# Side-chain chemistry of a nanobody interface with an Actinomycetes N-acetyltransferase

The site on this N-acetyltransferase from Actinomycetes mixes exposed nonpolar side chains with acidic and basic ones across several β-strands and loops. A binder must cover the nonpolar surface without stripping water from charges that it cannot pair.

Target sequence: MSVSVREAPERKRFEVLVDDQVVGFAVYHVEDGRGAIPHTEVDPAHGGRGLASELVHTVLERARQREELILPYCPFVAAYIRKHSEYLDLVPIEERDTFGLSAVS

Starting nanobody (VHH): DVQLVESGGGLVQPGGSLRLSCAYSGSISRIYFTDWYRQAPGKERELVAGIYHDRYTGADSTNYADSVKGRFTISRDSAKNTVYLQMNSLKPEDTAVYYCNALLIASGRMGEYWGQGTQVTVSS

Computed backbone of the complex, before any changes:
Amino acid sequence: MSVSVREAPERKRFEVLVDDQVVGFAVYHVEDGRGAIPHTEVDPAHGGRGLASELVHTVLERARQREELILPYCPFVAAYIRKHSEYLDLVPIEERDTFGLSAVS
Amino acid sequence: DVQLVESGGGLVQPGGSLRLSCAYSGSISRIYFTDWYRQAPGKERELVAGIYHDRYTGADSTNYADSVKGRFTISRDSAKNTVYLQMNSLKPEDTAVYYCNALLIASGRMGEYWGQGTQVTVSS
């Protein structure tokens, strides 16, 4: 069994694959120079395996590598950043209240 | 079994228009993305346009390759389970086989599917 994440920014998404089959995705599209992440989804048949966390980890690492700020509209992504504060600097300071990230230092 | 069937290709003069269709069939409960790709002889397959099927807001999100922006429009008709690619101001360099690709749930499982392709030829 293999897990990988395929970046497809030209298709406005990242995809997570198990044994070369797409089983989940995160919508990612640039608006005003920032990567908006409105939705993530993993096939329930693959639930409970950390696939959503692996997917979000990759999305945020790619954004960090590209020095691209992000807008985590998806509640799962916002919660992930709350638990992994090393990604807080990817969220514009002025937007952090909107996503429930103001209490994170 | 899931099938994606492209249609609407053909021969057209430069400056002309065509509308491609991608029709889905099979036990499909949800469609997330549909993309159009094209492949010219001797070249790699390239993304042309895509649509995210946002069922909650009803406001689909679309994207286009730079080479087709302003000339091509992707849209969908959910009642007919069909996605369209309207191609205007066609140029000889648009000549290719056009394929649709979709990410969807069929028989309870998420999967990626490809159509067989439809030929578009733009020639004087």
């Amino acid at each position: 069994m293999s897990v990988s994440v395929r970046e497809a920014p030209e298709r406005k998404r990242f995809e997570v694959l198990v044994d070369d089959q797409v089983v989940g995705f995160a919508v990612y599209h640039v608006e005003d120079g920032r990567g908006a992440i409105p939705h993530t989804e993993v096939d329930p048949a693959h639930g409970g395996r950390g696939l959503a966390s692996e997917l979000v980890h990759t999305v945020l690492e790619r954004a960090r590598q590209r020095e691209e700020l992000i807008l985590p509209y998806c509640p799962f992504v916002a919660a992930y950043i709350r638990k992994h504060s090393e990604y807080l600097d990817l969220v514009p300071i002025e937007e952090r209240d909107t996503f429930g990230l103001s209490a994170v230092s | 079994d899931v099938q994606l069937v492209e249609s609407g290709g053909g021969l057209v003069q430069p400056g002309g228009s065509l509308r491609l269709s991608c029709a889905y069939s099979g036990s499909i409960s949800r469609i997330y993305f549909t993309d159009w790709y094209r492949q010219a002889p001797g070249k790699e397959r390239e993304l042309v346009a895509g649509i995210y099927h946002d069922r909650y807001t009803g406001a689909d999100s679309t994207n286009y390759a730079d080479s087709v922006k302003g000339r091509f429009t992707i849209s969908r008709d959910s009642a007919k389970n069909t996605v369209y690619l309207q191609m205007n101001s066609l140029k000889p360099e648009d000549t290719a086989v056009y394929y649709c690709n979709a990410l969807l749930i069929a028989s309870g499982r998420m999967g990626e599917y490809w159509g067989q392709g439809t030929q578009v030829t733009v020639s004087s």

All structures and binding changes described here, however reasonable they look, are computed and have not been measured. Numbering is sequential along each chain and follows no antibody scheme. Each design is made from, and compared with, the best one so far, called the parent.

In the starting complex, binder Y32, F33, L103 and M110 surround target F25, while binder Y52 rests on target V27. Binder R30 forms a salt bridge with target E41, and binder D35 pairs with target R11 and R13. The nanobody framework meets target E10 to K12.

## F33I + Y52R + R109Q

With F33I + Y52R + R109Q, computed binding goes down sharply. In the parent, binder F33 lies against target R13 and F25, Y52 covers target V27, and R109 grazes target D43 and H46. The variant has no reliable pose. Losing two aromatic contacts is a plausible cause, but the mutations cannot be separated.

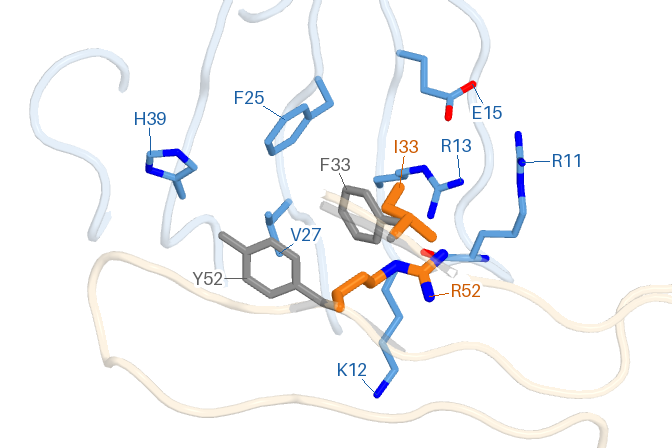
F33I and Y52R are overlaid on the parent's pose near target R13, F25 and V27, with old side chains gray, new ones orange and target residues blue. Only one of the repeated predictions is pictured each time, with dashes for its possible hydrogen bonds; the description keeps to bonds found in a majority of the models.

## Y32Q + F33M

Y32Q + F33M also sends computed binding far down. Both original CDR1 rings touch target F25, and binder Y32 hydrogen-bonds to target E41. No dependable complex emerges with glutamine and methionine, which may be too flexible to replace these flat surfaces.

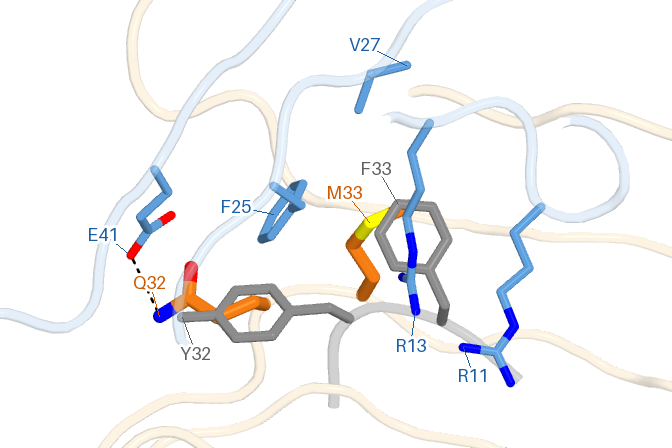
Y32Q and F33M appear beside target R13, F25, V27 and E41.

## I105R

Computed binding goes up with I105R. The isoleucine in CDR3 has no consistent target contact, whereas the arginine forms a salt bridge with target D43. A long cationic side chain reaching an exposed carboxylate probably explains the gain. Binder E112 also loses both its salt bridge to target R6 and its unfavorable proximity to target E15. This design becomes the parent.

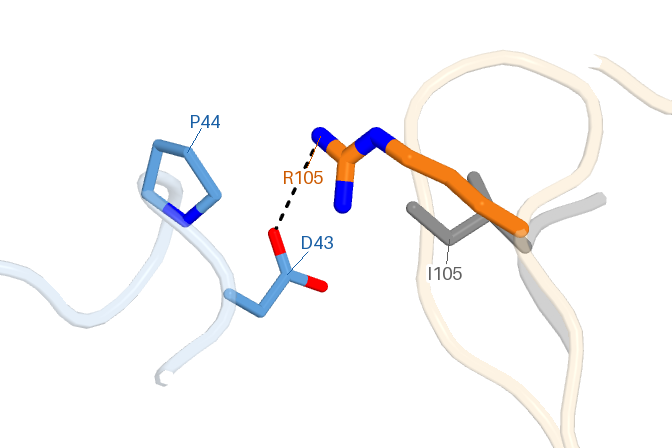
I105R is shown with target D43 and P44.

## Y56R + N101Y

Adding Y56R + N101Y raises computed binding again. Binder Y56 has no stable contact, while R56 just reaches target P38. Binder N101 brushes target R11, and the larger tyrosine extends this light contact to target R13 and E15. Such marginal contacts do not establish which mutation helps. Both are carried forward with I105R.

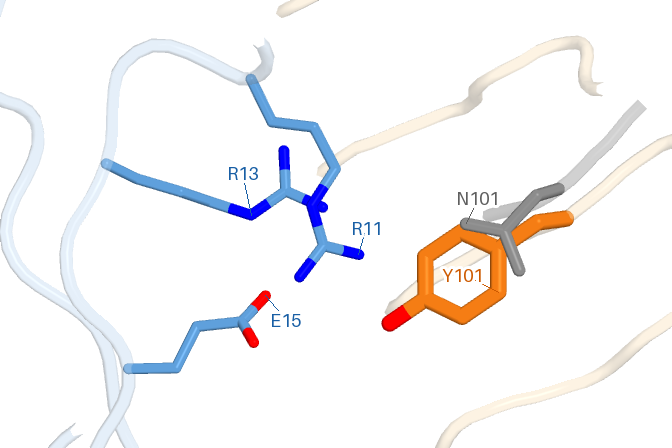
N101Y is drawn with target R11, R13 and E15.

## Y52N + G108K

Y52N + G108K lowers computed binding steeply. The parent's Y52 sits on target V27 and its G108 lightly touches target D43, but the variant cannot be placed with confidence. Asparagine may cover the valine poorly, or lysine may restrict a loop that needs glycine's flexibility.

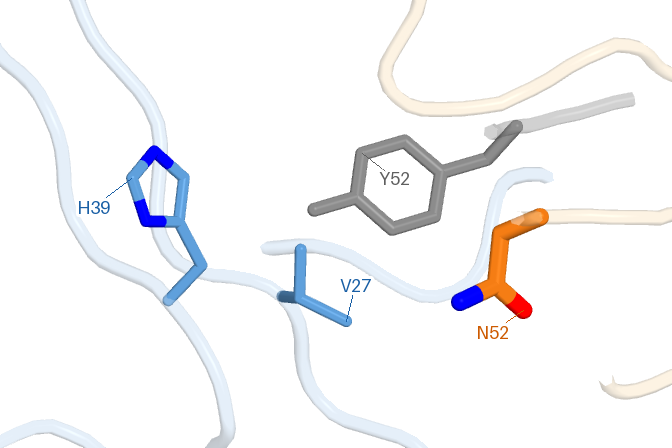
Y52N appears next to target V27 and H39.

## R30K + F33L + L103V

For R30K + F33L + L103V, computed binding falls far below the parent's. Before mutation, binder F33 contacts target R13, F25 and V27, L103 contacts target V22 and F25, and R30 only skims target E41. No trustworthy pose remains. Although each exchange is fairly conservative, shrinking two side chains around target F25 could leave that patch poorly filled.

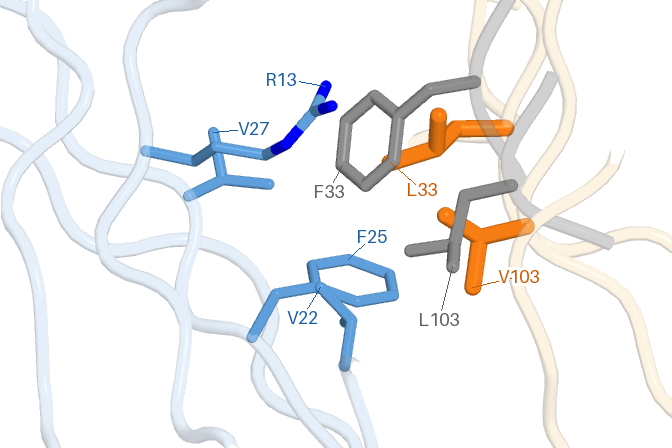
F33L and L103V are shown among target R13, V22, F25 and V27.

## Y32F + L103I

Y32F + L103I leaves computed binding about level. Binder F32 still lies against target F25 and E41 but loses the hydrogen bond. I103 trades leucine's packing on target V22 and F25 for light contacts with target R13, E15 and V22. Other shifts may compensate: binder R56 meets target Y73, R105 switches from target D43 to E41, and binder R109 pairs with D43. The parent is retained.

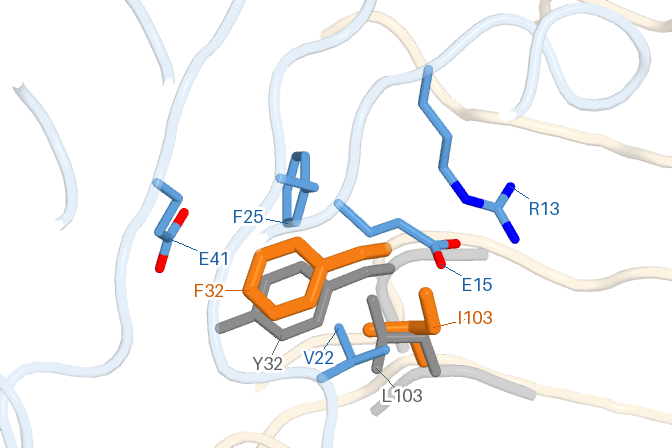
Y32F and L103I are drawn with target R13, E15, V22, F25 and E41.

## Y32K + F33G

Computed binding drops heavily with Y32K + F33G. The two rings that cover target F25 are gone, and the new pose is uncertain. Lysine could in principle pair with target E41, but that seems insufficient when glycine also removes the side chain facing target R13 and V27.

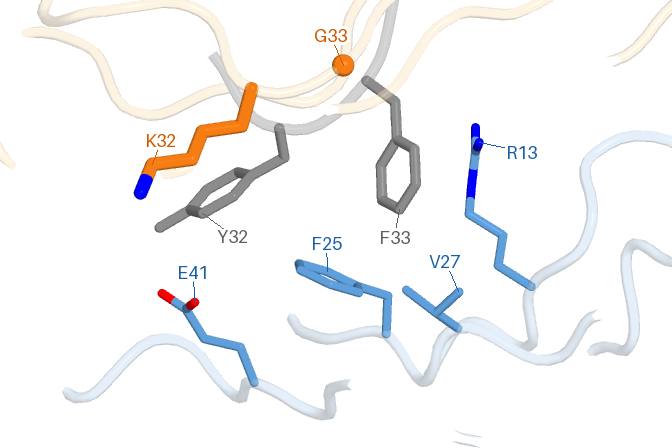
Y32K and F33G are overlaid on the parent's pose beside target R13, F25, V27 and E41.

## F33V + E112G

F33V + E112G produces a large fall in computed binding. Binder F33 spans target R13, F25 and V27 in the parent, and E112 leans on target V22. Both replacements are smaller, so lost packing is a reasonable inference, though there is no reliable structure to confirm it.

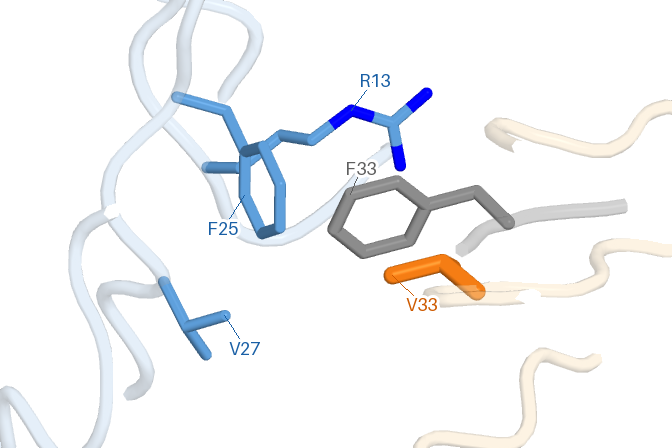
F33V appears with target R13, F25 and V27.

## L103F + R109K

With L103F + R109K, computed binding goes down. Binder F103 keeps leucine's contacts with target V22 and F25, and K109, like the arginine, only grazes target D43. Binder M110, however, leaves target G24 and F25 for E41, suggesting that the bulkier ring crowds it. New contacts from binder R56 to target Y73 and from R105 to target E41 do not make up the difference.

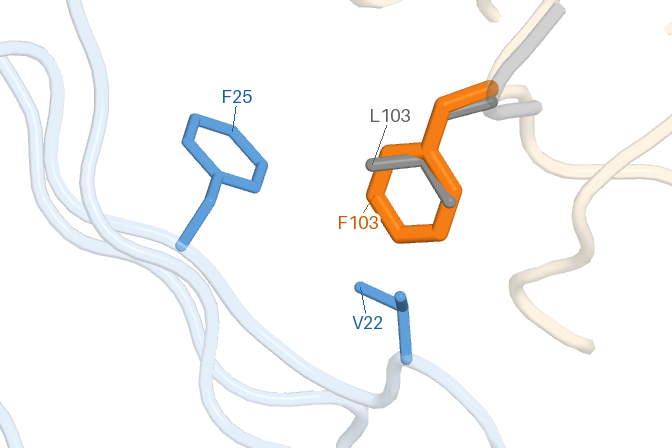
L103F is shown against target V22 and F25.

## R56A

R56A alone takes computed binding far down. The parent's arginine makes only glancing contact with target P38, yet the alanine variant has no well-defined pose. The side chain evidently matters, for reasons that this contact does not explain.

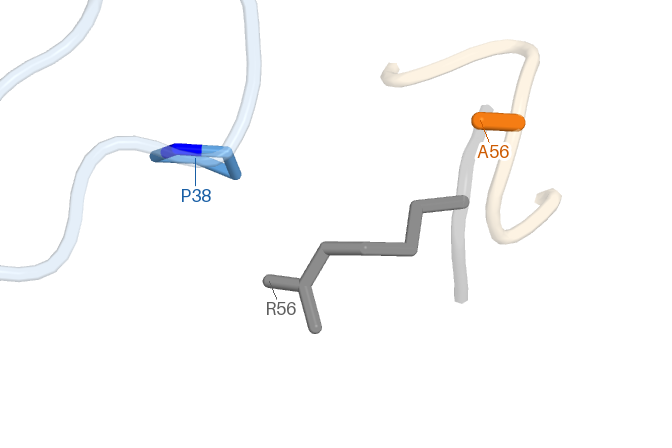
R56A is drawn beside target P38.

## R56H + Y101P + G108V

Computed binding is much lower with R56H + Y101P + G108V. Binder H56 stays marginally in touch with target P38 and brushes Y73, while V108, like glycine, skims target D43. P101 loses tyrosine's light contacts with target R11, E15 and R13, and binder E112 leaves target V22. Removing arginine's charge or distorting the backbone with proline could each contribute.

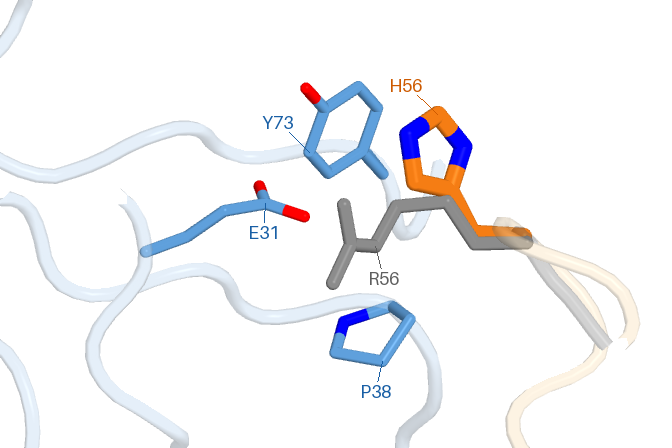
R56H appears near target E31, P38 and Y73, with the parent overlaid on the new pose.

## D54K + R109V + E112V

D54K + R109V + E112V drives computed binding sharply down. In the parent, binder D54 and R109 lightly touch target P38 and D43, respectively, and E112 rests on target V22. Three charges change together and no credible pose results, so the cause remains unresolved.

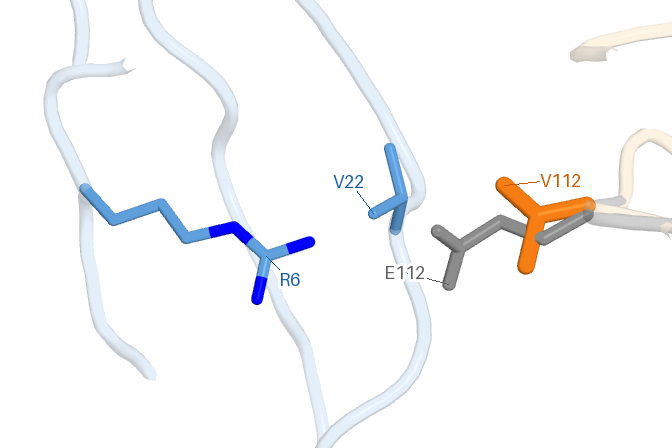
E112V is overlaid on the parent's pose near target R6 and V22.

## Y32F

With Y32F alone, computed binding is essentially unchanged. The ring keeps its packing against target F25 and E41, so the lost hydrogen bond to E41 appears dispensable. Elsewhere, binder M110 gains contact with target V22, and E112 approaches the like-charged target E15. The parent keeps its tyrosine.

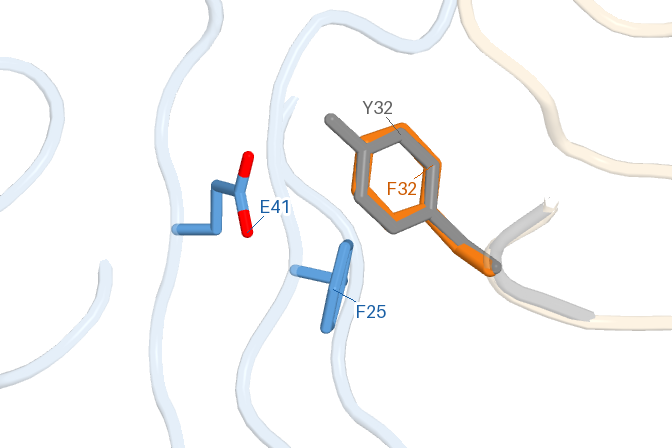
Y32F is shown with target F25 and E41.

## Y32L + D54E + E112P

A steep decline in computed binding follows Y32L + D54E + E112P. The mutations replace the ring on target F25 and E41, lengthen an acid near target P38, and put proline at the contact with target V22. The variant's placement is unreliable. Leucine may be a poor substitute for a ring, but proline could equally disturb CDR3.

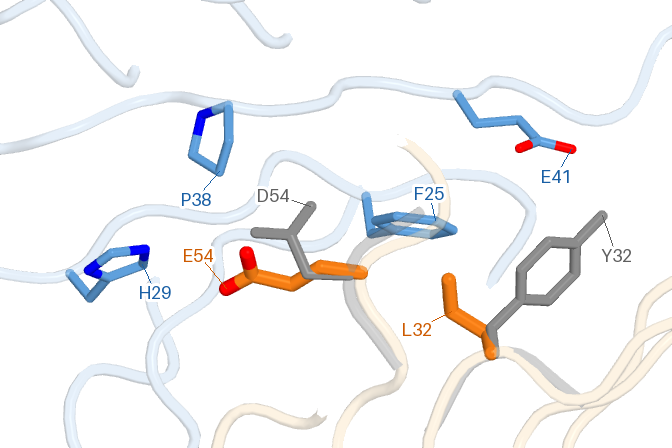
Y32L and D54E are overlaid on the parent's pose with target F25, H29, P38 and E41.

## H53Y + L103I + M110L

H53Y + L103I + M110L moves computed binding up. Binder position 53 has no steady contact before or after. I103 keeps target F25 and exchanges V22 for R13. L110 retains methionine's contacts with target F25 and D43, including the backbone hydrogen bond to D43, and trades target V23 and G24 for E41.

The surrounding interface adjusts too. Binder Y32 gains target H39 and R56 forms a salt bridge with target E31, although binder D54 also nears that acid. Binder F33 loses target V27, and R105 loses its pairing with target D43. Branched side chains may fit better around target F25, but no single mutation can be credited. All three enter the parent.

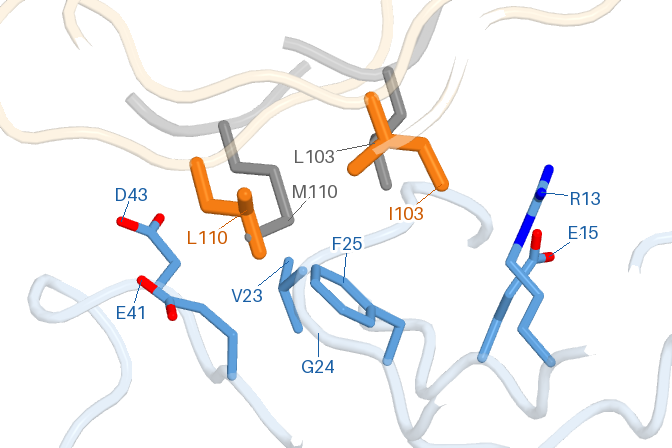
L103I and M110L are drawn with target R13, V23, G24, F25, E41 and D43.

## R56Y + L110M

Computed binding goes far down with R56Y + L110M. The parent's R56 pairs with target E31, hydrogen-bonds to H29 and lies against Y73, while its L110 contacts target F25, E41 and D43. The variant yields no convincing pose. Tyrosine cannot supply the salt bridge, but both restored residues occur in the starting complex, so their cost probably depends on the other mutations now present.

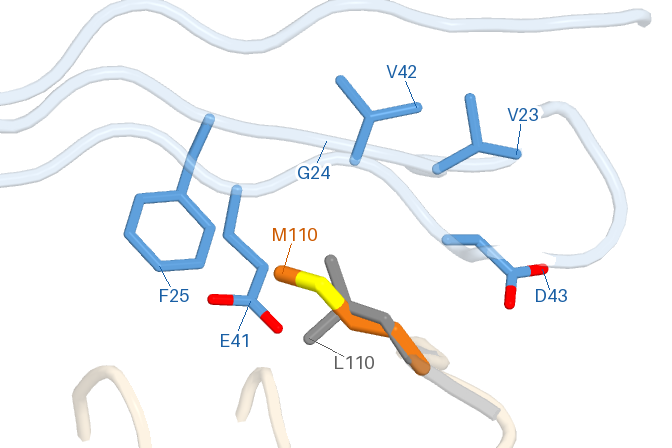
L110M is overlaid on the parent's pose near target G24, F25, E41 and D43.

## D35Y + I103N

D35Y + I103N cuts computed binding severely. Binder D35 loses its salt bridge to target R13, and position 103 loses its packing on target R13 and F25. The nanobody adopts a different pose, with Y35 against target V27, H29 and P38, hydrogen-bonded to H29, and N103 against target Y73. These contacts apparently cannot replace the original charge pair and nonpolar fit.

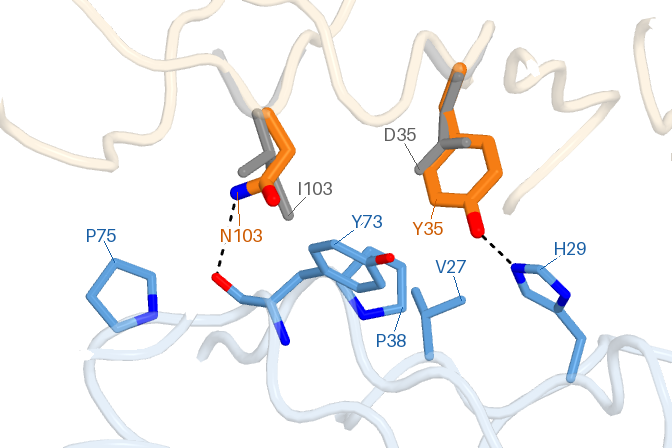
D35Y and I103N appear with target V27, H29, P38 and Y73, with the parent overlaid on the new pose.

## R56T

With R56T, computed binding goes down by a wide margin. Threonine only grazes target P38, giving up arginine's interactions with target H29, E31 and Y73. Together with R56A, this single mutation suggests that the position benefits from reach and positive charge.

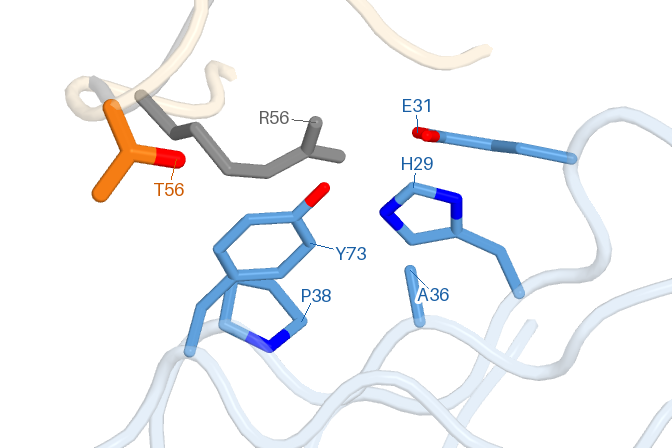
R56T is shown among target H29, E31, P38 and Y73.

## The final design and the target's preferences

The best design carries H53Y + Y56R + N101Y + L103I + I105R + M110L. Its computed binding is far above that of the starting nanobody, and its interface is predicted with confidence.

Final sequence: DVQLVESGGGLVQPGGSLRLSCAYSGSISRIYFTDWYRQAPGKERELVAGIYYDRRTGADSTNYADSVKGRFTISRDSAKNTVYLQMNSLKPEDTAVYYCYAILRASGRLGEYWGQGTQVTVSS

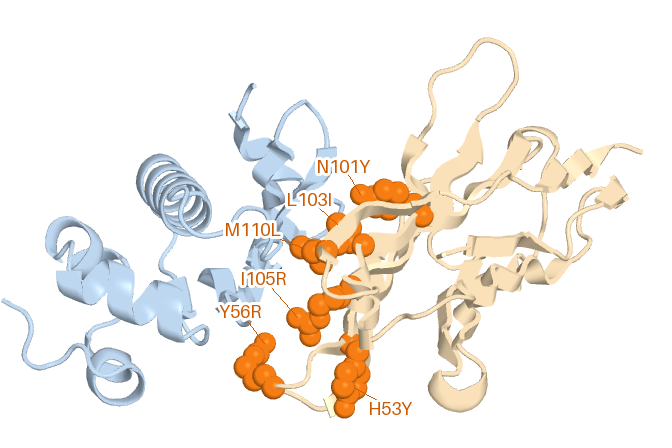
The whole final complex shows the target in pale blue and the binder in pale orange, with side chains that differ from the start as orange spheres.

The predictions favor a nonpolar cluster around target F25, with aromatic rings at binder positions 32 and 33 and branched aliphatic side chains at 103 and 110. Tyrosine and phenylalanine serve about equally at 32. Binder Y52 covers the neighboring target V27. The evidence for positions 33, 52, 103 and 110 comes only from combined mutations.

Around this cluster, the predictions favor complementary charges. Binder R56, R105 and R109 pair with target E31, E41 and D43, respectively, and binder D35 pairs with target R13. Single mutations support the arginines at 56 and 105. Framework residues Y37, L47 and S61 to N63 hold target E10 to K12, though no mutation tests them.

Predicted binding argues against short neutral residues at binder position 56 and, less directly, against removing the rings at 32, 33 or 52, placing a bulky or polar residue at 103, replacing D35 or E112, or introducing proline into CDR3.